Interviewer: The target is omega-amidase from Digenea: MNLFPCSDSSVGLRYQVVLKNYFVGTTLSVKMLRLALLQMFVGADKTANIKRASELISRAVSEHSPHLVCLPECFTSPIGAKYFGPYAETVPNGPSCQMLSDAAKSHKIWLVGGSIPERGPDGKLYNCCATYNPDGELVGLYRKLHLFDIDIPGNLKELSSFFQ

The starting design is a 66-residue minibinder: MKVEITKTDKGIAIFNFTLDDDTDESLEDQLKEIRKAVEEYSKDLKIQAQTLFRVFVYALLILFLN

Here is the predicted structure of the unmutated complex.
């Protein structure tokens, strides 16, 4: 089963072209990357879900020393339309993003925050993925309203448009 | 490139991507291997492929653009 709705060859070609253009003639400075992908139980208590995610990140770091950690989609909210709205937060100032920032900084890791329900300033609900660097800074923000909207700060905007 | 995957019974999957000093693989082939490994594993996870793909964009930029 293909898990990429738009994972056809044209998307892959654009990805390869952009990376090829950036990496021509460069030598890798890092010989090894360790990635941790996390799966967790998601219950009805958002605060408990956030704490569970924080503890799972800590365990992954303690046991495996990863450079990059990724949480699952909707790690704060059970699946279902009735949960998405009540569980929504502002980004980046809500409790989930505060935990992500603190975890990335304290563990000195790159952290992809899976996704969480977000209440945008327009009042609409988004499925939001926030990414933090090892200093606890927000370096990537992807927001989906069942449309392909992108809000990526910094110098990664051009590259991200190729992966839509 | 070498890819080693370790699954735990605690919900942690570890991918080790190791690059040989003397590899003759192109950058394009290495990226294809990384994508293939993640896609194959993600079939068993409740993580949307789009999210994982964007995660790997950031991971690769970290590794290759230092």
């Amino acid at each position: 089963m293909n898990l990429f709705p738009c994972s056809d060859s044209s998307v892959g070609l654009r990805y390869q072209v952009v990376l090829k253009n950036y990496f021509v003639g460069t030598t890798l400075s890092v010989k090894m990357l360790r990635l941790a992908l996390l799966q967790m139980f998601v219950g009805a208590d958002k605060t408990a879900n956030i704490k569970r995610a924080s503890e799972l990140i800590s365990r992954a770091v303690s046991e495996h020393s990863p450079h990059l950690v990724c949480l699952p989609e909707c790690f704060t909210s059970p699946i279902g339309a009735k949960y998405f709205g009540p569980y929504a937060e502002t980004v980046p100032n809500g409790p989930s993003c505060q935990m992500l920032s603190d975890a990335a900084k304290s563990h000195k890791i790159w952290l992809v925050g899976g996704s969480i329900p977000e209440r945008g300033p327009d009042g609409k609900l988004y499925n939001c993925c926030a990414t933090y660097n090892p200093d606890g800074e927000l370096v990537g923000l992807y927001r989906k309203l069942h449309l392909f909207d992108i809000d990526i700060p910094g110098n990664l905007k051009e590259l991200s448009s190729f992966f839509q | 490139m070498k890819v080693e995957i370790t699954k735990t019974d605690k919900g942690i999957a570890i991918f080790n991507f190791t690059l040989d000093d003397d590899t003759d693989e192109s950058l394009e082939d290495q990226l294809k291997e990384i994508r293939k490994a993640v896609e194959e594993y993600s079939k068993d996870l409740k993580i949307q492929a789009q999210t994982l793909f964007r995660v790997f964009v950031y991971a690769l930029l970290i590794l290759f653009l230092n």

Where does it sit?

Designer: The structures and the changes in binding all come from a computer model's assessment of predicted interfaces, with nothing measured. The binder's second strand pairs with a target strand, forming backbone hydrogen bonds to target K31, L33, L35 and L37. Its first helix meets target Q16 and F23, while its second lies against target Y22, F23, W110 and V112.

Interviewer: What does K43E/K46L do to the binder?

Designer: Predicted binding is essentially unchanged, so the start remains the parent sequence. Both mutations lie in the loop between the helices. Position 43 has no lasting contact either way, and leucine at 46 loses the lysine's faint touch on target E73.

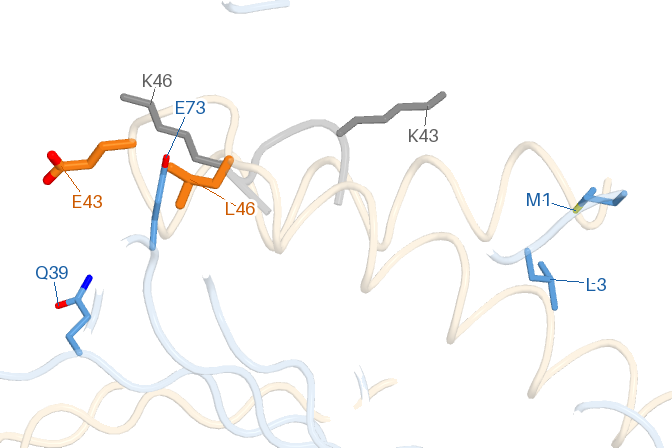
K43E/K46L with target M1, L3, Q39 and E73, showing old side chains in gray, new ones in orange and target residues in blue. In every panel, a dashed line is a polar contact in that particular model; a bond that most other predictions lack is treated as absent in the text.

Interviewer: And I47F/A49L/Q50S?

Designer: This candidate ties in silico and is set aside. In a shifted pose, the larger loop residue F47 reaches target E73, S115, N127, Y142 and K144, while helix residues L49 and S50 make no stable contact. The added contacts bring no net benefit.

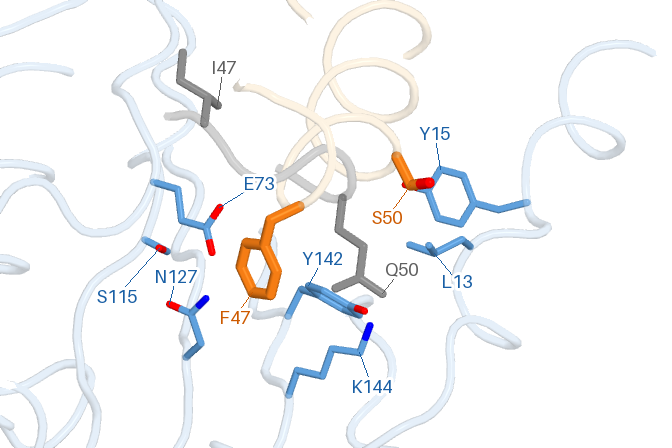
I47F/Q50S with target E73, S115, N127, Y142 and K144, the old binder overlaid on the new pose.

Interviewer: What about I14V?

Designer: It is neutral in the model, and I14 stays. This strand isoleucine rests against target R34, A36 and H64. Valine, one carbon smaller, keeps only the histidine contact as the pose adjusts, with no evident cost.

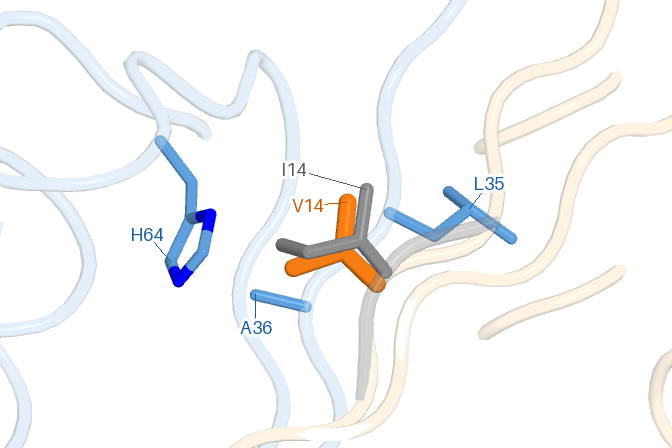
I14V with target L35, A36 and H64, the old binder overlaid on the new pose.

Interviewer: How does R54K/I62K fare?

Designer: It matches the parent sequence in silico and is not kept. In the second helix, R54 only grazes target Y142, whereas K54 lies against target F4 and Y15 in a shifted pose. K62 meets target W110 as isoleucine does, plausibly through the hydrocarbon part of its side chain.

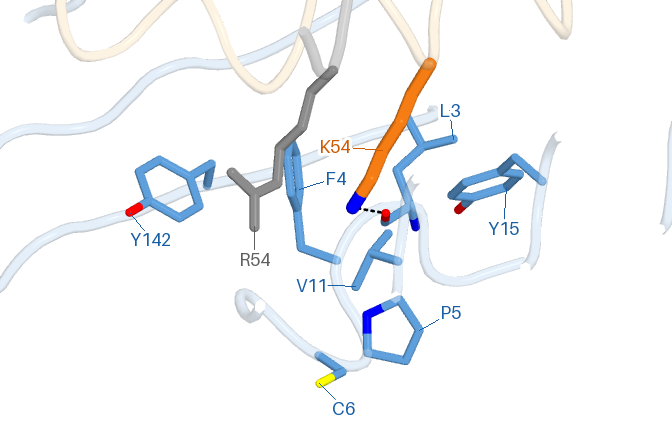
R54K with target F4, Y15, Y142 and nearby residues.

Interviewer: What happens with G11N/A49I?

Designer: The pair is predicted to boost binding and becomes the parent sequence. G11, in the loop before the second strand, has a backbone hydrogen bond to target Q39. Asparagine keeps it, also bonds to that residue's backbone through its side chain, and leans on target L56. Position 49 stays out of steady contact, so N11 is the likelier contributor, but the pose moves and neither mutation is isolated.

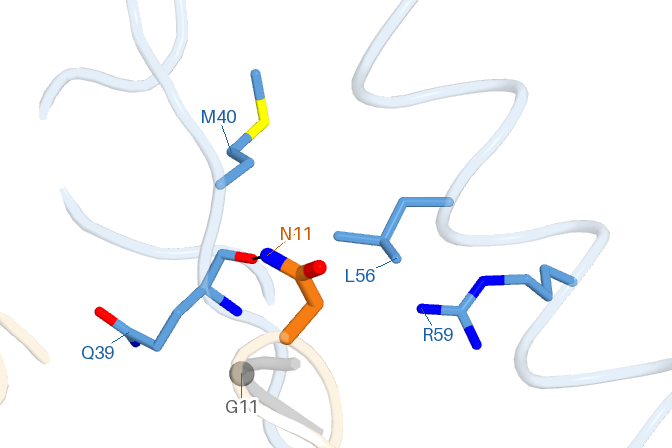
G11N with target Q39, M40, L56 and R59.

Interviewer: And E28I/K46G?

Designer: Computed binding stays level, so neither is retained. I28, in the first helix, loses the glutamate's contact with target Q16. G46 gives up the packing and backbone hydrogen bond that K46 now makes with target E73. The contacts don't explain why these losses are tolerated.

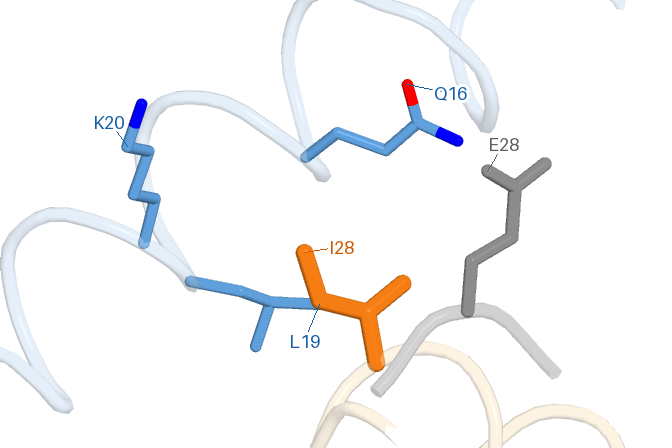
E28I with target Q16, L19 and K20, the old binder overlaid on the new pose.

Interviewer: What does F56Y do?

Designer: It makes no appreciable predicted difference, and F56 stays. This second-helix phenylalanine sits against target L33 and L68. Tyrosine loses both, but the binder shifts and picks up target S29, V112 and Y142 elsewhere, which may compensate.

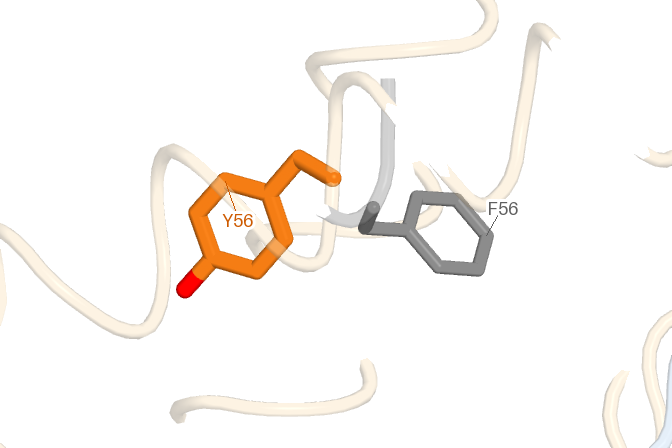
F56Y, the old binder overlaid on the new pose, with no target residue near enough to draw.

Interviewer: How about N16Q/D21L/I62K?

Designer: This candidate outperforms in silico, and all three mutations enter the parent sequence. On the strand, Q16 keeps target M32 and trades a hydrogen bond to target R34 for packing. In the following loop, D21 only skims the target, whereas L21 meets target F23 and forms a backbone hydrogen bond with target S29. K62 stays on target W110. Leucine suits an aromatic neighbor better than aspartate does, but its share of the gain is unresolved.

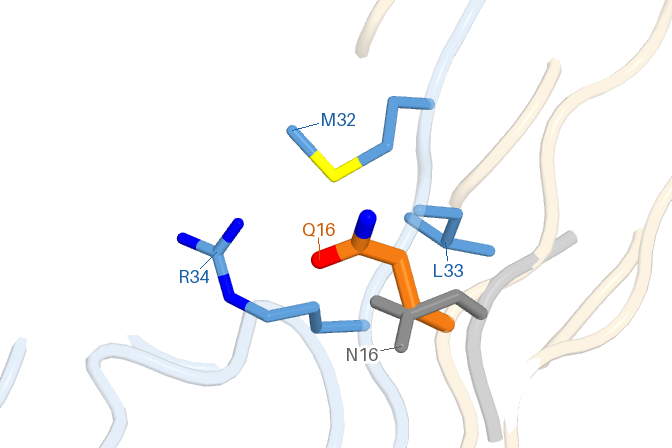
N16Q with target M32, L33 and R34.

Interviewer: And F53V/V57L/A59G?

Designer: That is a predicted loss, so it is dropped. All three lie in the second helix. Position 53 has no stable contact either way, L57 loses target Y15, and G59 loses target W110. Glycine may also loosen the helix. The pose moves, and binder L21, L27 and E28 lose contacts too.

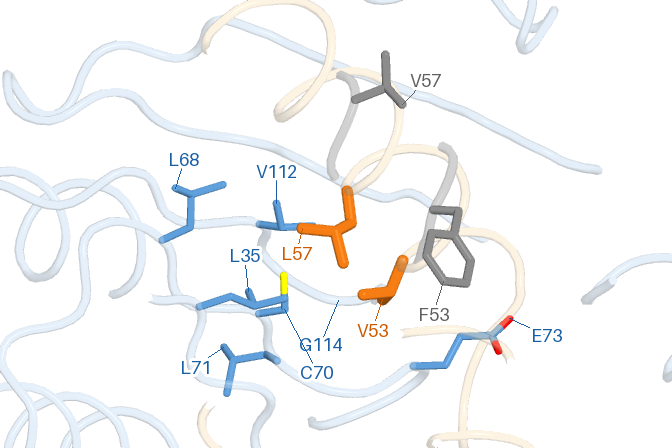
F53V/V57L with target L35, L68, C70 and V112, the old binder overlaid on the new pose.

Interviewer: What about L19V/L52P?

Designer: It underperforms in silico and is discarded. On the binder's strand, V19 preserves the backbone bond to target K31. In the second helix, L52 nestles against target L35, L68 and C70, whereas proline only brushes target L71, V112, G114 and C129 in a shifted pose. That lost hydrophobic packing may go uncompensated in this combination.

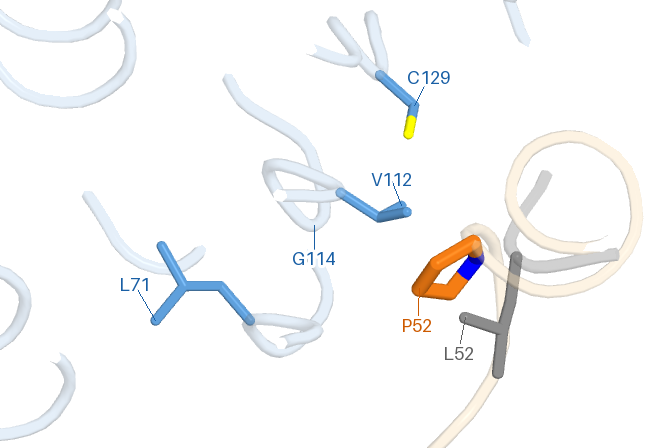
L52P with target L71, V112, G114 and C129, the old binder overlaid on the new pose.

Interviewer: How does L31S/L45Y fare?

Designer: It is predicted to diminish binding, so the parent sequence stands. Loop residue Y45 adds target L37 and L38 to the leucine's contact with target Q39, though binder K46 stops packing against target E73. Binder position 31 hardly reaches the target either way. Serine might weaken the first helix, but the contacts don't settle the cause.

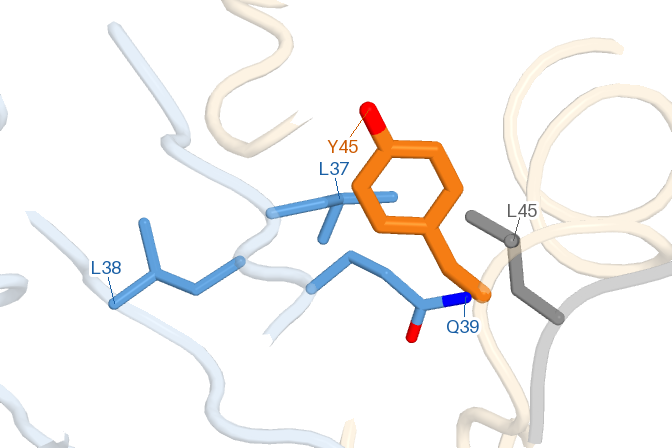
L45Y with target L37, L38 and Q39.

Interviewer: And F17Y?

Designer: The result is a predicted loss, and F17 stays. Both strand residues bond to the backbone of target L33 and lie against target L35, so the contacts offer no explanation. One inference is that the added hydroxyl is costly beside these leucines, whose side chains cannot hydrogen-bond to it.

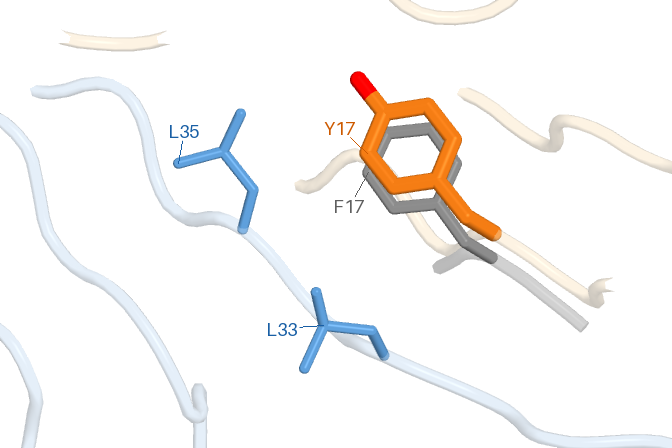
F17Y with target L33 and L35.

Interviewer: What does F15Y/F64D do?

Designer: This candidate underperforms in silico and is not kept. Y15 preserves the strand's contacts with target L35 and L37. Near the second helix's end, D64 keeps target F23, adds target Y22 and replaces packing against target K31 with a salt bridge. Binder L45, Q48 and L52 lose contacts, however. Both mutations put polar groups near hydrophobic surfaces, and either could be responsible.

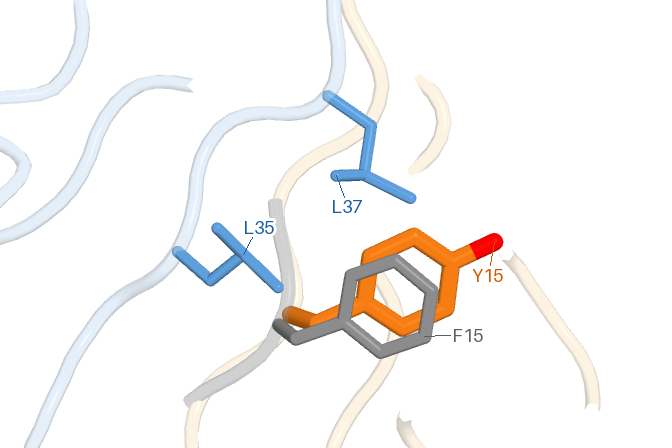
F15Y with target L35 and L37.

Interviewer: And F15I/F53L?

Designer: Predicted binding holds steady, and the parent sequence is unchanged. I15 keeps the backbone bond to target L35 and the packing against target L37, but no longer packs against the former. Position 53 remains out of contact. A nonaromatic hydrophobic residue thus seems acceptable at 15.

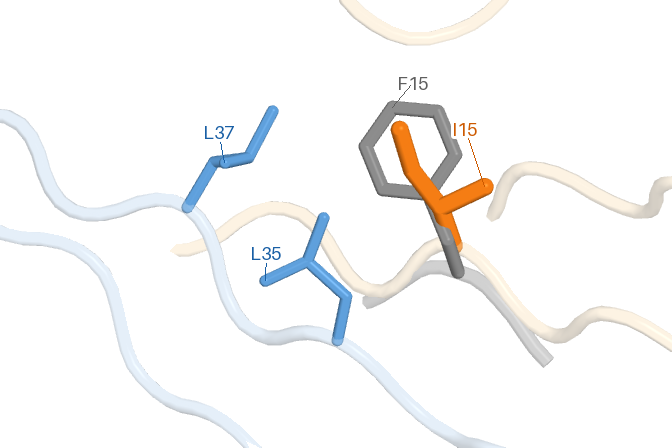
F15I with target L35 and L37.

Interviewer: What about N11F/Q48M?

Designer: It draws level in silico and is set aside. F11 loses the side-chain hydrogen bond to target Q39 but adds target M40. Loop residue M48 loses a hydrogen bond to target E73 and adds target Y142. New packing may offset the lost polar bonds.

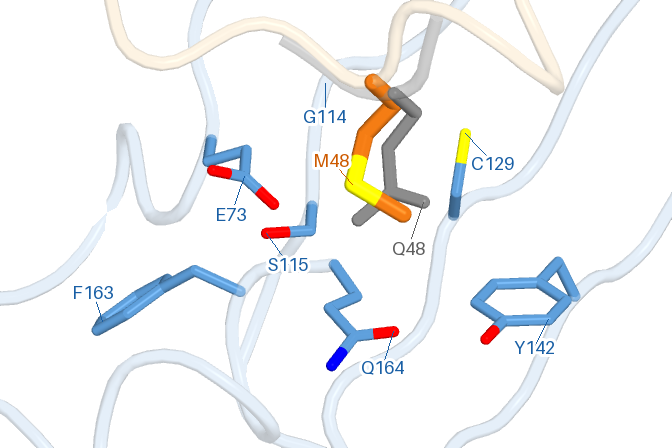
Q48M with target E73, C129, Y142 and nearby residues.

Interviewer: How does L19V fare alone?

Designer: It gives a large predicted gain and joins the parent sequence. The backbone bond to target K31 is unchanged. Elsewhere, binder R54 gains target C6, binder L63 gains target K31 and binder F64 gains target S29, while binder E28 leaves target Q16. Beta-branched valine favors strands, and its smaller size may let the second helix settle closer. Since L19V/L52P comes from the same parent sequence, its predicted loss points to the proline in that setting.

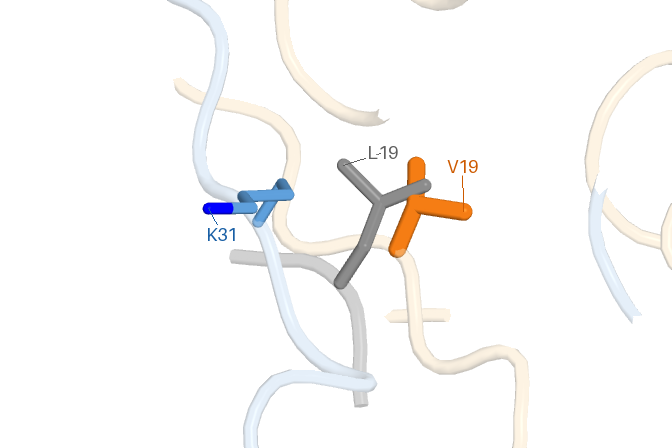
L19V with target K31.

Interviewer: And I14V/L52P/A59T?

Designer: There is no clear predicted change, and nothing carries forward. V14 loses target A36, P52 exchanges target L35, L68 and C70 for target Y142, and T59 moves from target W110 to target T131. The shifted pose supplies different partners, so the cost of proline at 52 apparently depends on its companions.

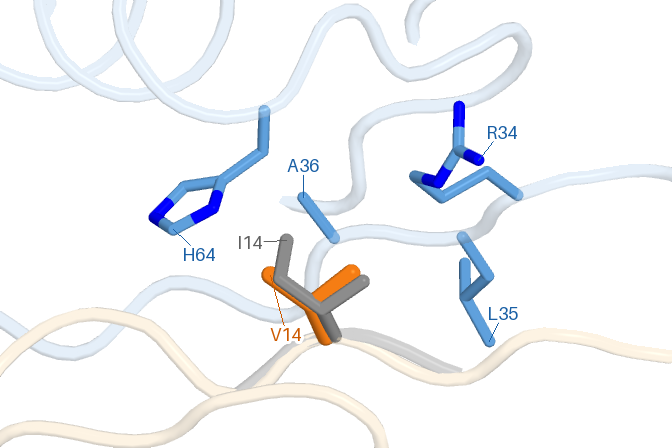
I14V with target R34, L35, A36 and H64.

Interviewer: What happens with I14V/Q50G?

Designer: The pair is predicted to diminish binding and is dropped. V14 keeps target H64 but loses target R34 and A36, and binder Q16 loses the hydrogen bond it now makes to target R34. G50 gives up only a glancing contact with target C6. Because I14V alone is neutral in the starting design, helix weakening by glycine is plausible, though unproven.

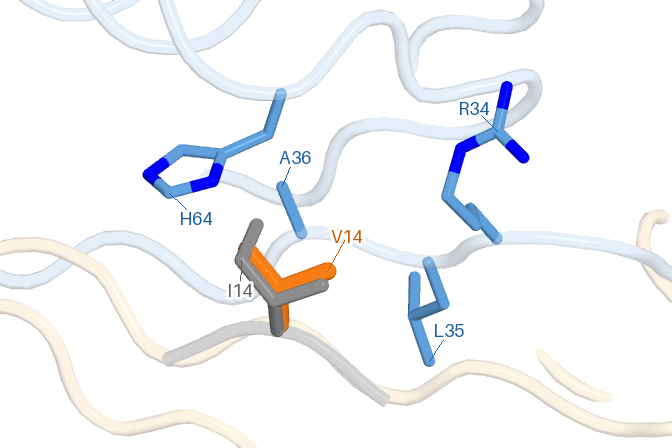
I14V beside target R34, L35, A36 and H64.

Interviewer: How about E28V/F56Y/L63I?

Designer: It underperforms by a wide margin in silico and is rejected. V28 loses target G12 and L13, Y56 loses target L33 and L68, and I63 leaves target K31, L33 and H67 for target W110. The pose shifts, and the loop's hydrogen bonds to target E73 disappear. F56Y alone is neutral in an earlier parent sequence, so the cost may come from disturbing both helices together.

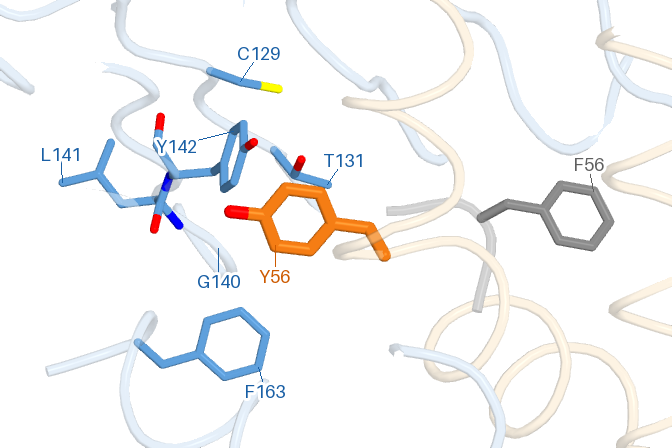
F56Y with target C129, T131, Y142 and F163, the old binder overlaid on the new pose.

Interviewer: Which design comes out best?

Designer: The one carrying G11N/N16Q/L19V/D21L/A49I/I62K. It far outperforms the start in silico, and its interface is predicted with confidence.

Its sequence is: MKVEITKTDKNIAIFQFTVDLDTDESLEDQLKEIRKAVEEYSKDLKIQIQTLFRVFVYALLKLFLN

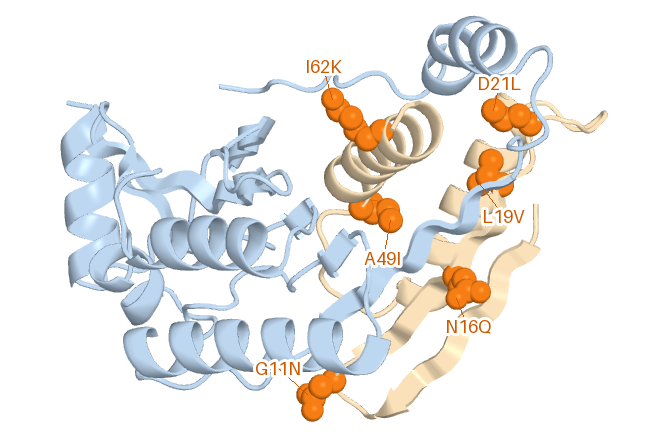
The final complex, with the target pale blue, the binder pale orange and side chains that differ from the start as orange spheres.

Interviewer: What does this target want from a binder?

Designer: The predictions favor backbone pairing along target S29 to Q39, supported by hydrophobic side chains. Binder I12 and I14 cover target A36, L38 and the neighboring helix. Facing target L35 and L37, position 15 accepts phenylalanine or isoleucine, while 17 prefers phenylalanine to tyrosine. Valine at 19 gives the clearest single predicted gain. Asparagine at 11 and leucine at 21 add contacts at the strand's ends, though each arrives with other mutations.

The second helix supplies another largely hydrophobic face, with binder L52, V55 and F56 around target L68, binder L63 on target L33, and binder F64 on target F23. Binder A59 and K62 meet target W110, and isoleucine also fits at 62.

The predictions disfavor a hydroxyl at 17 and, less certainly, glycine in the second helix or combinations that strip packing from both helices. Extra contacts from bulky residues in the loop between the helices bring no predicted gain in these candidates.